The target is Gp23, with this sequence: MNILEVTQKLSQLKKQKSEVIAKQQLIQKQAKQYEGTDPVALKESAKELLYWLDVEQEVNREIKKFIKLSKLEEMKHVKKEASLH

Our starting design is a minibinder: MSKKEEEELRKRIIDLLALFMAKPPSEDFRRVIAEYVELAPKGHGLADLVKFLEKELKEFEERKAAQ

Backbone model:
């Protein structure tokens, strides 16, 4: 995977993270209407929030993986440019 | 940690989260959530999240009782 492909993947993952965080925020905002009125819906909302927290964990791990790959591809490019001189 | 212990921790977390979701989260709550999403592999951090949420609930109840 070249550096352009890694950079595009990182951009996609960061967008996914923003969408996942927005989902968490929406769940928290909507859950306020259930307090004191619908305890079943409130508990389901908490269940959904925990699900999306787990998704954010997975996205964070993928971002870390591709940051490491990006650094390795930069090191290869620097070594290749140095050897041409 | 066993799968059964993980399921019990998740049930506990869901109950605790339901208590706090209609309230403004504290700085400590946001910090623990951020640690969970940043560092925990699958199943890790659940016990720490439970411990923190229980502490936040106890502190909230203490403030409410002091009013």
């Amino acid at each position: 995977m070249n550096i352009l492909e890694v950079t595009q993947k990182l951009s996609q993952l960061k967008k996914q993270k923003s969408e996942v965080i927005a989902k968490q925020q929406l769940i928290q905002k909507q859950a306020k209407q259930y307090e004191g009125t619908d305890p079943v819906a409130l508990k389901e909302s908490a269940k959904e929030l925990l699900y999306w927290l787990d998704v954010e964990q997975e996205v964070n791990r993928e971002i870390k993986k591709f940051i490491k790959l990006s650094k390795l591809e930069e090191m290869k490019h620097v070594k290749k440019e140095a050897s041409l001189h | 940690m066993s799968k059964k212990e993980e399921e019990e921790l998740r049930k506990r977390i869901i109950d605790l989260l339901a208590l706090f979701m209609a309230k403004p989260p504290s700085e400590d709550f946001r910090r623990v959530i951020a640690e969970y999403v940043e560092l925990a592999p699958k199943g890790h951090g659940l016990a720490d999240l439970v411990k923190f949420l229980e502490k936040e609930l106890k502190e909230f109840e203490e403030r409410k009782a002091a009013q």

Every structure and every effect on binding here is a computational prediction, and none has been measured.

## E38D

We begin with E38D, and predicted binding worsens. In the binder's second helix, E38 hydrogen-bonds to the target's N60 and makes both a backbone hydrogen bond and a salt bridge with its K64. Aspartate keeps the hydrogen bonds but loses the salt bridge, presumably for lack of reach. Binder V37 also loses its backbone hydrogen bond to N60. The starting design remains our template, the best design so far, on which each mutant is built.

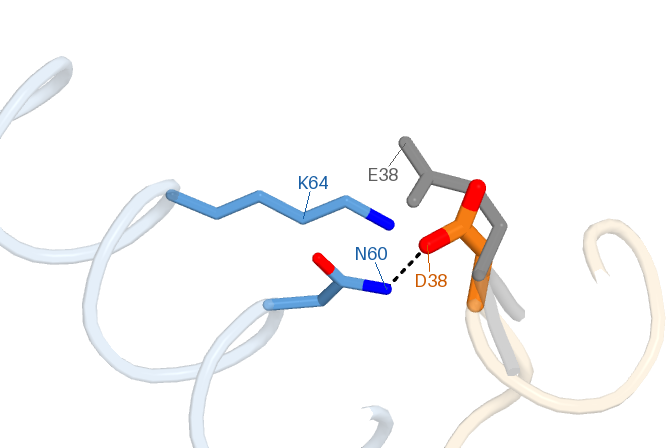
E38D beside target N60 and K64, with the old side chain in gray, the new one in orange and target residues in blue. Each close-up shows one of several predicted models, with close polar atoms joined by dashes; a bond that most other predictions lack is treated as absent in the text.

## L17V

Per the model, L17V probably lowers affinity a great deal. L17, in the binder's first helix, rests against the target's L49. With valine, the binder cannot be placed reliably. Both side chains are hydrophobic, so we might infer that leucine's length or its greater liking for helices matters.

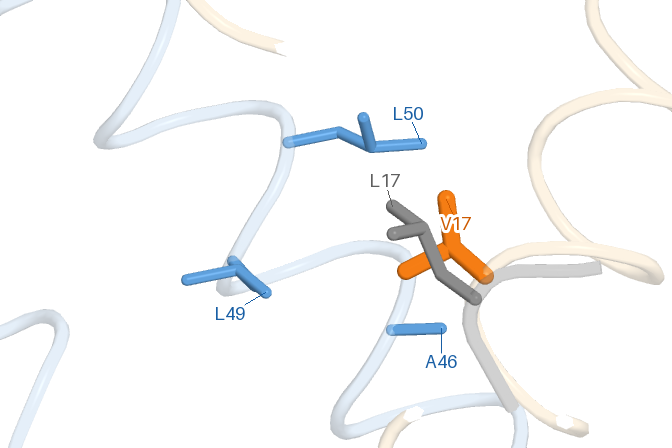
L17V near target A46, L49 and L50.

## I14Q

Under I14Q, modelled binding is far worse. I14 sits in the first helix, nestled against target K43, A46, K47 and L50. The long carbon chains of those lysines can serve as a greasy surface, which a polar amide probably suits less well. No dependable complex emerges to let us check.

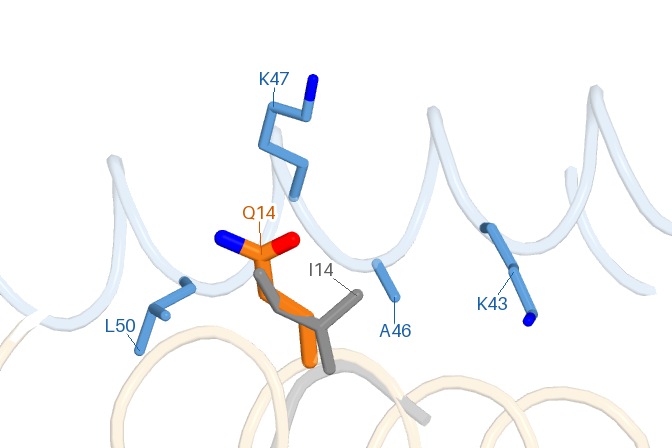
I14Q among target K43, A46, K47 and L50.

## A18W and M21Q

For the mutant with A18W and M21Q, computed affinity falls steeply. In the template's first helix, A18 touches target L42, while M21 lies among target I27, Q28, A31, S45, A46 and L49. The mutant has no trustworthy placement. Tryptophan may crowd the interface, or glutamine may be too polar for that pocket, but we cannot separate the two.

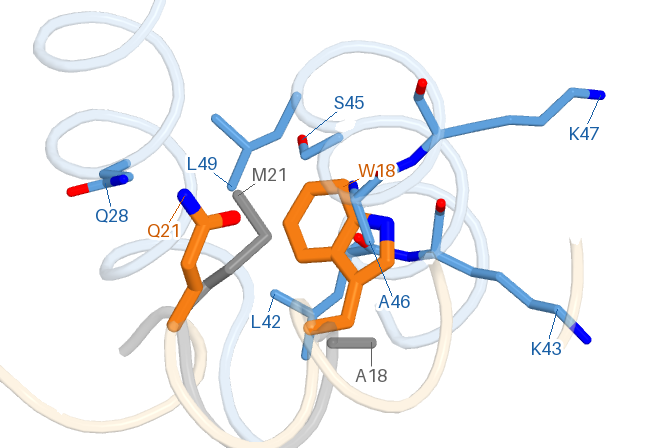
A18W and M21Q laid onto the template's pose, near target Q28, L42, K43, A46 and L49.

## A18V

Next comes A18V, and predicted binding improves. Valine keeps alanine's contact with target L42 and also reaches K43, suggesting there is room for a little more hydrocarbon. Elsewhere, binder L17 picks up target L50, and binder F29 picks up Q28 and L49. In exchange, binder I14 and M21 let go of A46 and Q28 respectively, and Y36 loses its hydrogen bond to target D54. We carry A18V forward in the template.

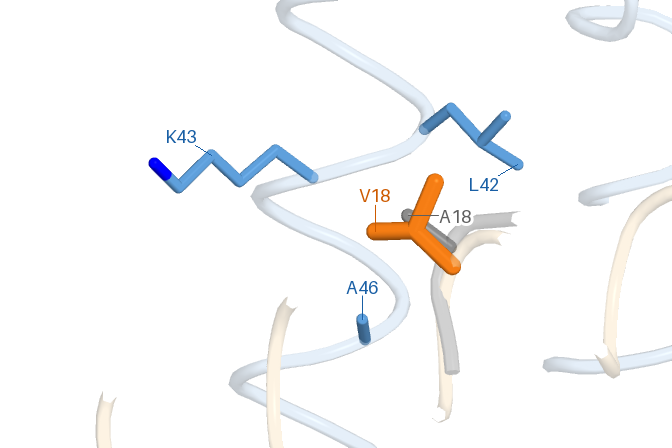
A18V beside target L42, K43 and A46.

## F29T

The model says F29T probably weakens affinity severely. From the second helix, F29 lays its ring against target Q28 and L49. Threonine is small and polar, and seems unlikely to cover the same surface, although the predicted complex is too uncertain to show its contacts.

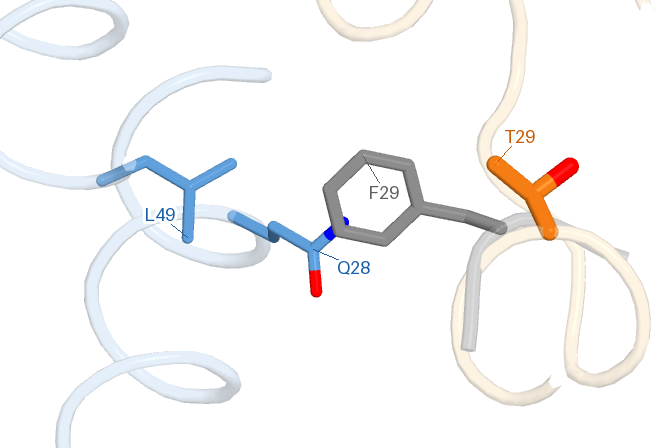
F29T next to target Q28 and L49.

## F29M

With F29M, binding is expected to be far worse. Methionine has no stable hold on target Q28, L49 or anything else. Binder L17 and Y36 lose their packing against target L50 and L53 respectively, and new contacts elsewhere do not compensate. Hydrophobicity alone appears insufficient here.

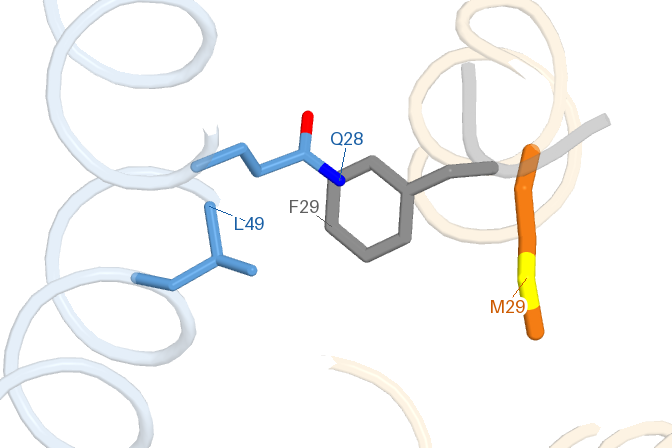
F29M with target Q28 and L49.

## F29A

For F29A, predicted affinity drops far below the template's. Alanine removes the ring that meets target Q28 and L49, and the model finds no convincing way to seat the binder. Taken together, these replacements suggest that the broad, rigid face of phenylalanine is what counts.

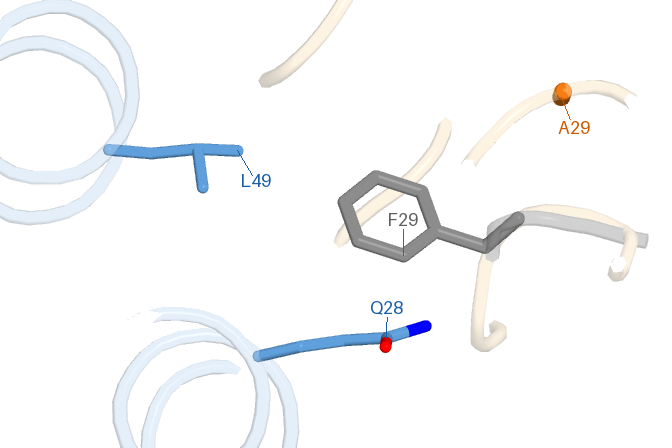
F29A laid onto the template's pose, beside target Q28 and L49.

## V37Y

We turn to V37Y, where computed binding worsens. V37, in the second helix, fits against target L53, E56 and Q57, whereas tyrosine only grazes Q57 and N60. Binder R30 gains a salt bridge to E56, but L17 loses target L49 and Y36 loses target L53. The larger ring may disturb how the helices sit.

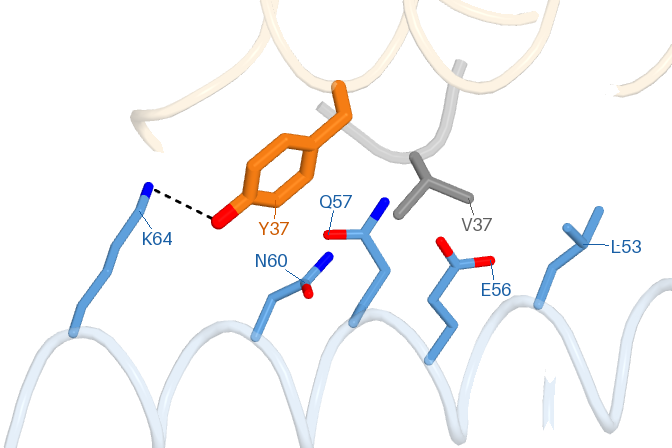
V37Y near target L53, E56, Q57 and N60.

## I14S

According to the model, I14S probably costs a large share of the affinity. In the current template, I14 presses against target K43, K47 and L50. Serine offers little nonpolar surface to take over that job, which may be why no reliable bound arrangement appears.

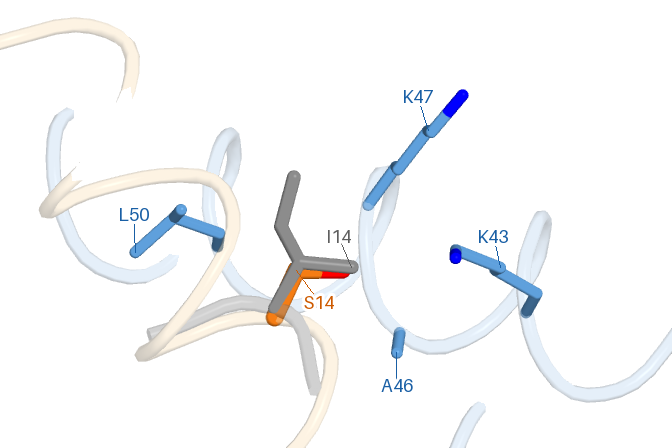
I14S among target K43, A46, K47 and L50.

## I14E and R30G

Under I14E with R30G, predicted binding is worse. Glutamate lies against target K43, A46 and K47, perhaps helped by the lysines' positive charge, but misses L50. In the second helix, glycine gives up R30's hydrogen bond to target Q24 and its contact with Q25. Binder F29 also loses target L49. Either replacement could be responsible.

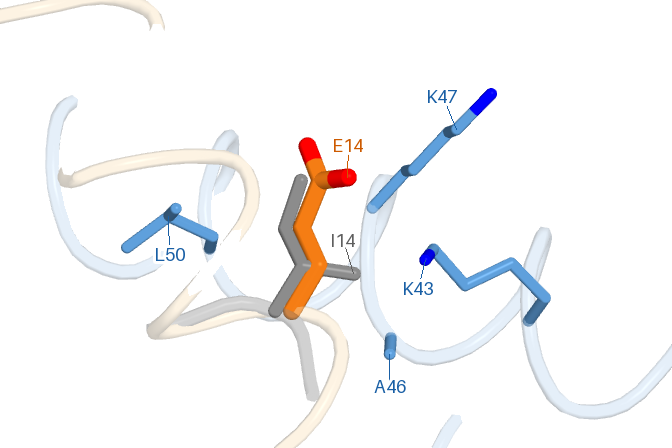
I14E beside target K43, A46, K47 and L50.

## I14R

For the I14R mutant, modelled affinity falls sharply, and the binder's position becomes uncertain. Where isoleucine meets target K43, K47 and L50, we now have a long, positively charged side chain. Lost hydrophobic packing and repulsion from the lysines are both plausible reasons.

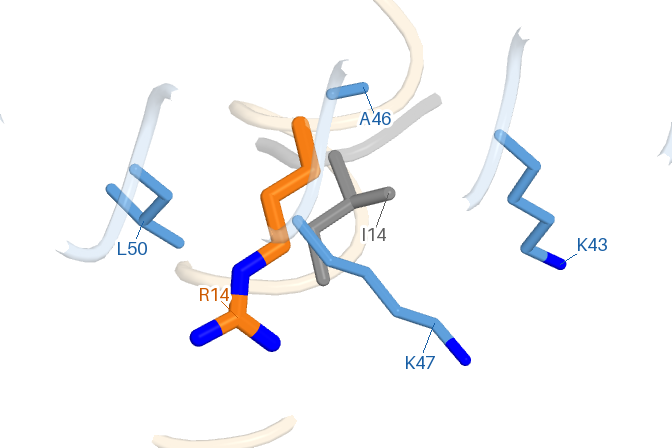
I14R laid onto the template's pose, near target K43, A46, K47 and L50.

## R10V and I33V

Now take R10V with I33V: predicted binding worsens greatly. In the template, first-helix R10 forms a salt bridge with target D54, and second-helix I33 touches target L53. The mutant docks differently, with V10 against target L42 and K43, and V33 against L50. The original side chains may help set the alignment, though we cannot say which matters more.

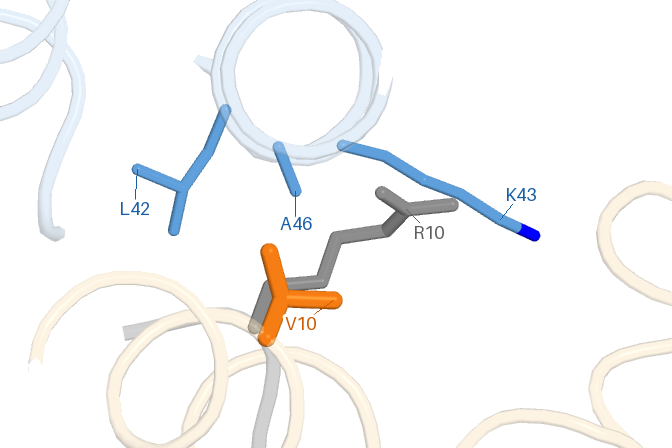
R10V near target L42, K43 and A46, with the old binder laid onto the new pose.

## V37Y and P41Y

Per the model, pairing V37Y with P41Y probably lowers affinity by a wide margin. Y37 keeps valine's contacts with target L53 and E56, but not Q57. Further along the second helix, Y41 leans on target K64, which proline only brushes. Meanwhile binder L17, R30 and Y36 lose their packing against target L49, Q25 and L53 respectively. Since V37Y alone does less harm, P41Y seems to add to the damage.

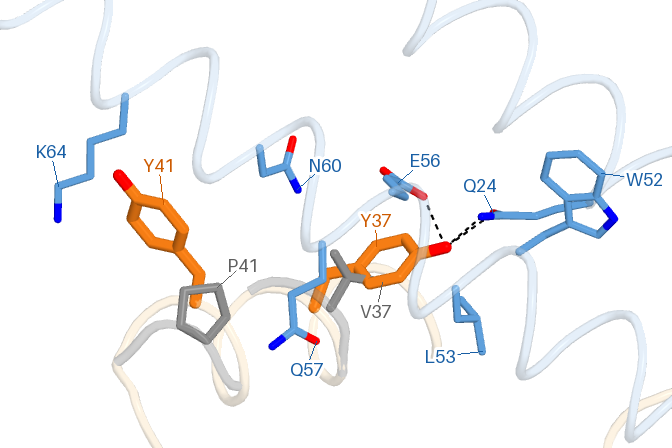
V37Y and P41Y with target L53, E56, Q57, N60 and K64.

## P24M

With P24M, computed binding is better. P24, in the loop between the binder's helices, has no lasting contact with the target. M24 makes backbone hydrogen bonds with target Q28 and K32, while binder M21 regains Q28 and R30 reaches target I21. Proline restricts the backbone and lacks an amide hydrogen, so its removal may matter more than methionine's side chain. P24M joins A18V in the template.

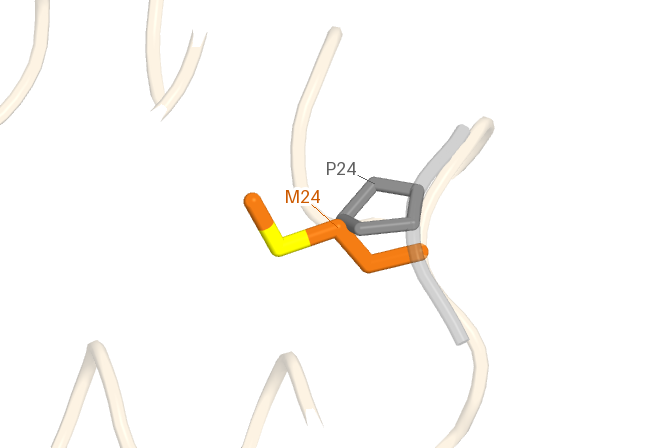
P24M, with no target residue near enough to be drawn.

## I14A and M21H

For I14A with M21H, predicted affinity falls a long way. The binder shifts to another pose. A14 holds nothing of the target patch at K43, K47 and L50. H21 leaves methionine's pocket around target A31, A46 and L49, instead touching Q24 and Q25 and hydrogen-bonding to Q24. Losing both hydrophobic anchors probably unseats the first helix, though neither replacement is tested alone.

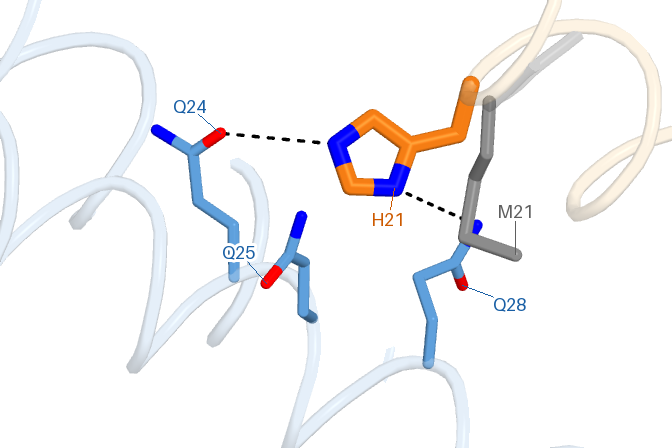
M21H near target Q24, Q25 and Q28, with the old binder laid onto the new pose.

## F20I and P41D

Consider F20I with P41D: modelled binding improves. Position 20, in the first helix, only skims target Q28 before and after. D41 trades proline's glancing touch on target Q57 for packing and a hydrogen bond with N60, whose amide suits a carboxylate. Binder R10 adds target L50, F29 adds target Q25, and M21 gains a backbone hydrogen bond to Q28, although V37 loses Q57. The contacts point toward aspartate, but neither replacement is isolated, and both enter the template.

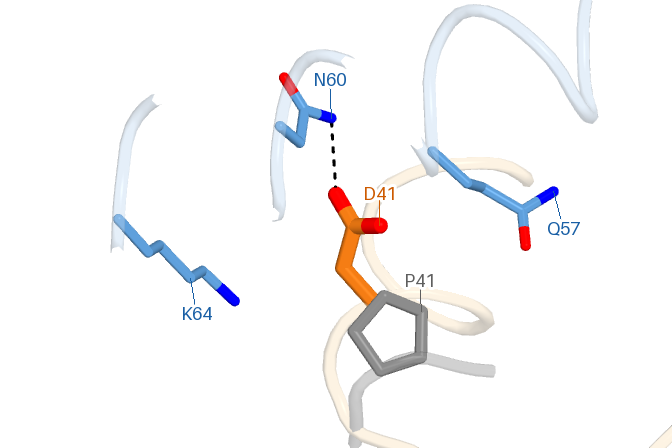
P41D beside target Q57, N60 and K64.

## R10E and A40G

By the model's estimate, R10E with A40G probably leaves affinity about the same. E10 gives up arginine's salt bridge to target D54 and its contact with L50. In the second helix, G40 scarcely reaches target Q57, where alanine rests, while binder V37 regains a backbone hydrogen bond to Q57. The contacts do not explain why these losses cost so little. The template stays as it is.

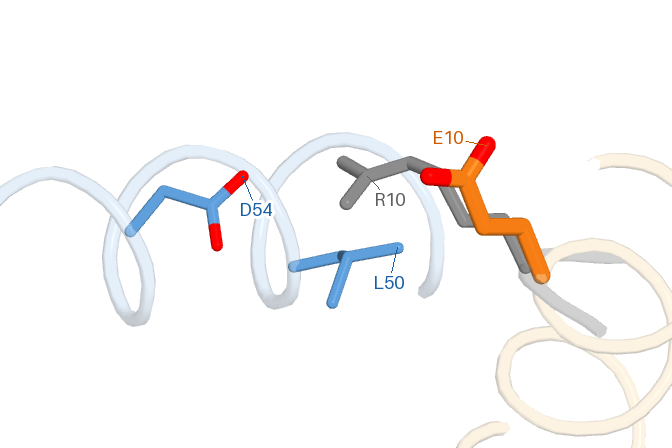
R10E near target L50 and D54.

## What Gp23 wants from a binder

The best design in this series carries A18V, F20I, P24M and P41D. It is predicted to bind far better than the start, and its interface is modelled with confidence.

Here is its sequence: MSKKEEEELRKRIIDLLVLIMAKMPSEDFRRVIAEYVELADKGHGLADLVKFLEKELKEFEERKAAQ

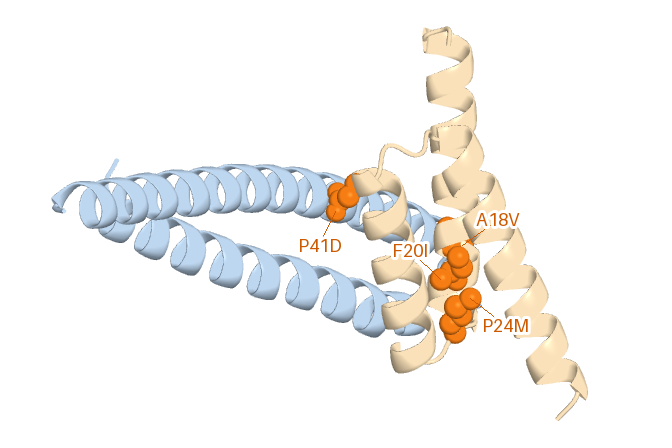
The whole final complex, with the target in pale blue, the binder in pale orange and side chains that differ from the start as orange spheres.

The predictions favor a hydrophobic stripe along the binder's first helix. Isoleucine at 14 covers target K43, K47 and L50, leucine at 17 meets L49 and L50, and valine at 18 meets L42 and K43. Methionine at 21 fills the pocket around target A31, A46 and L49. On the second helix, they favor phenylalanine at 29, against target Q25, Q28 and L49, and a compact valine at 37, which joins binder I33 and Y36 around target L53.

Around that core, the favored design makes polar contacts: backbone hydrogen bonds from loop position 24 to target Q28 and K32, arginine at 30 toward Q24 and Q25, and aspartate at 41 toward N60. Binder D15 and R10 form salt bridges with target K43 and D54 respectively, though the latter appears dispensable, at least alongside A40G.

The predictions argue against polar or charged residues at binder position 14, a shorter side chain at 17, losing the ring at 29 and adding one at 37. Polar replacements at 21 and tyrosine at 41 also look unfavorable, although we see them only in double mutants.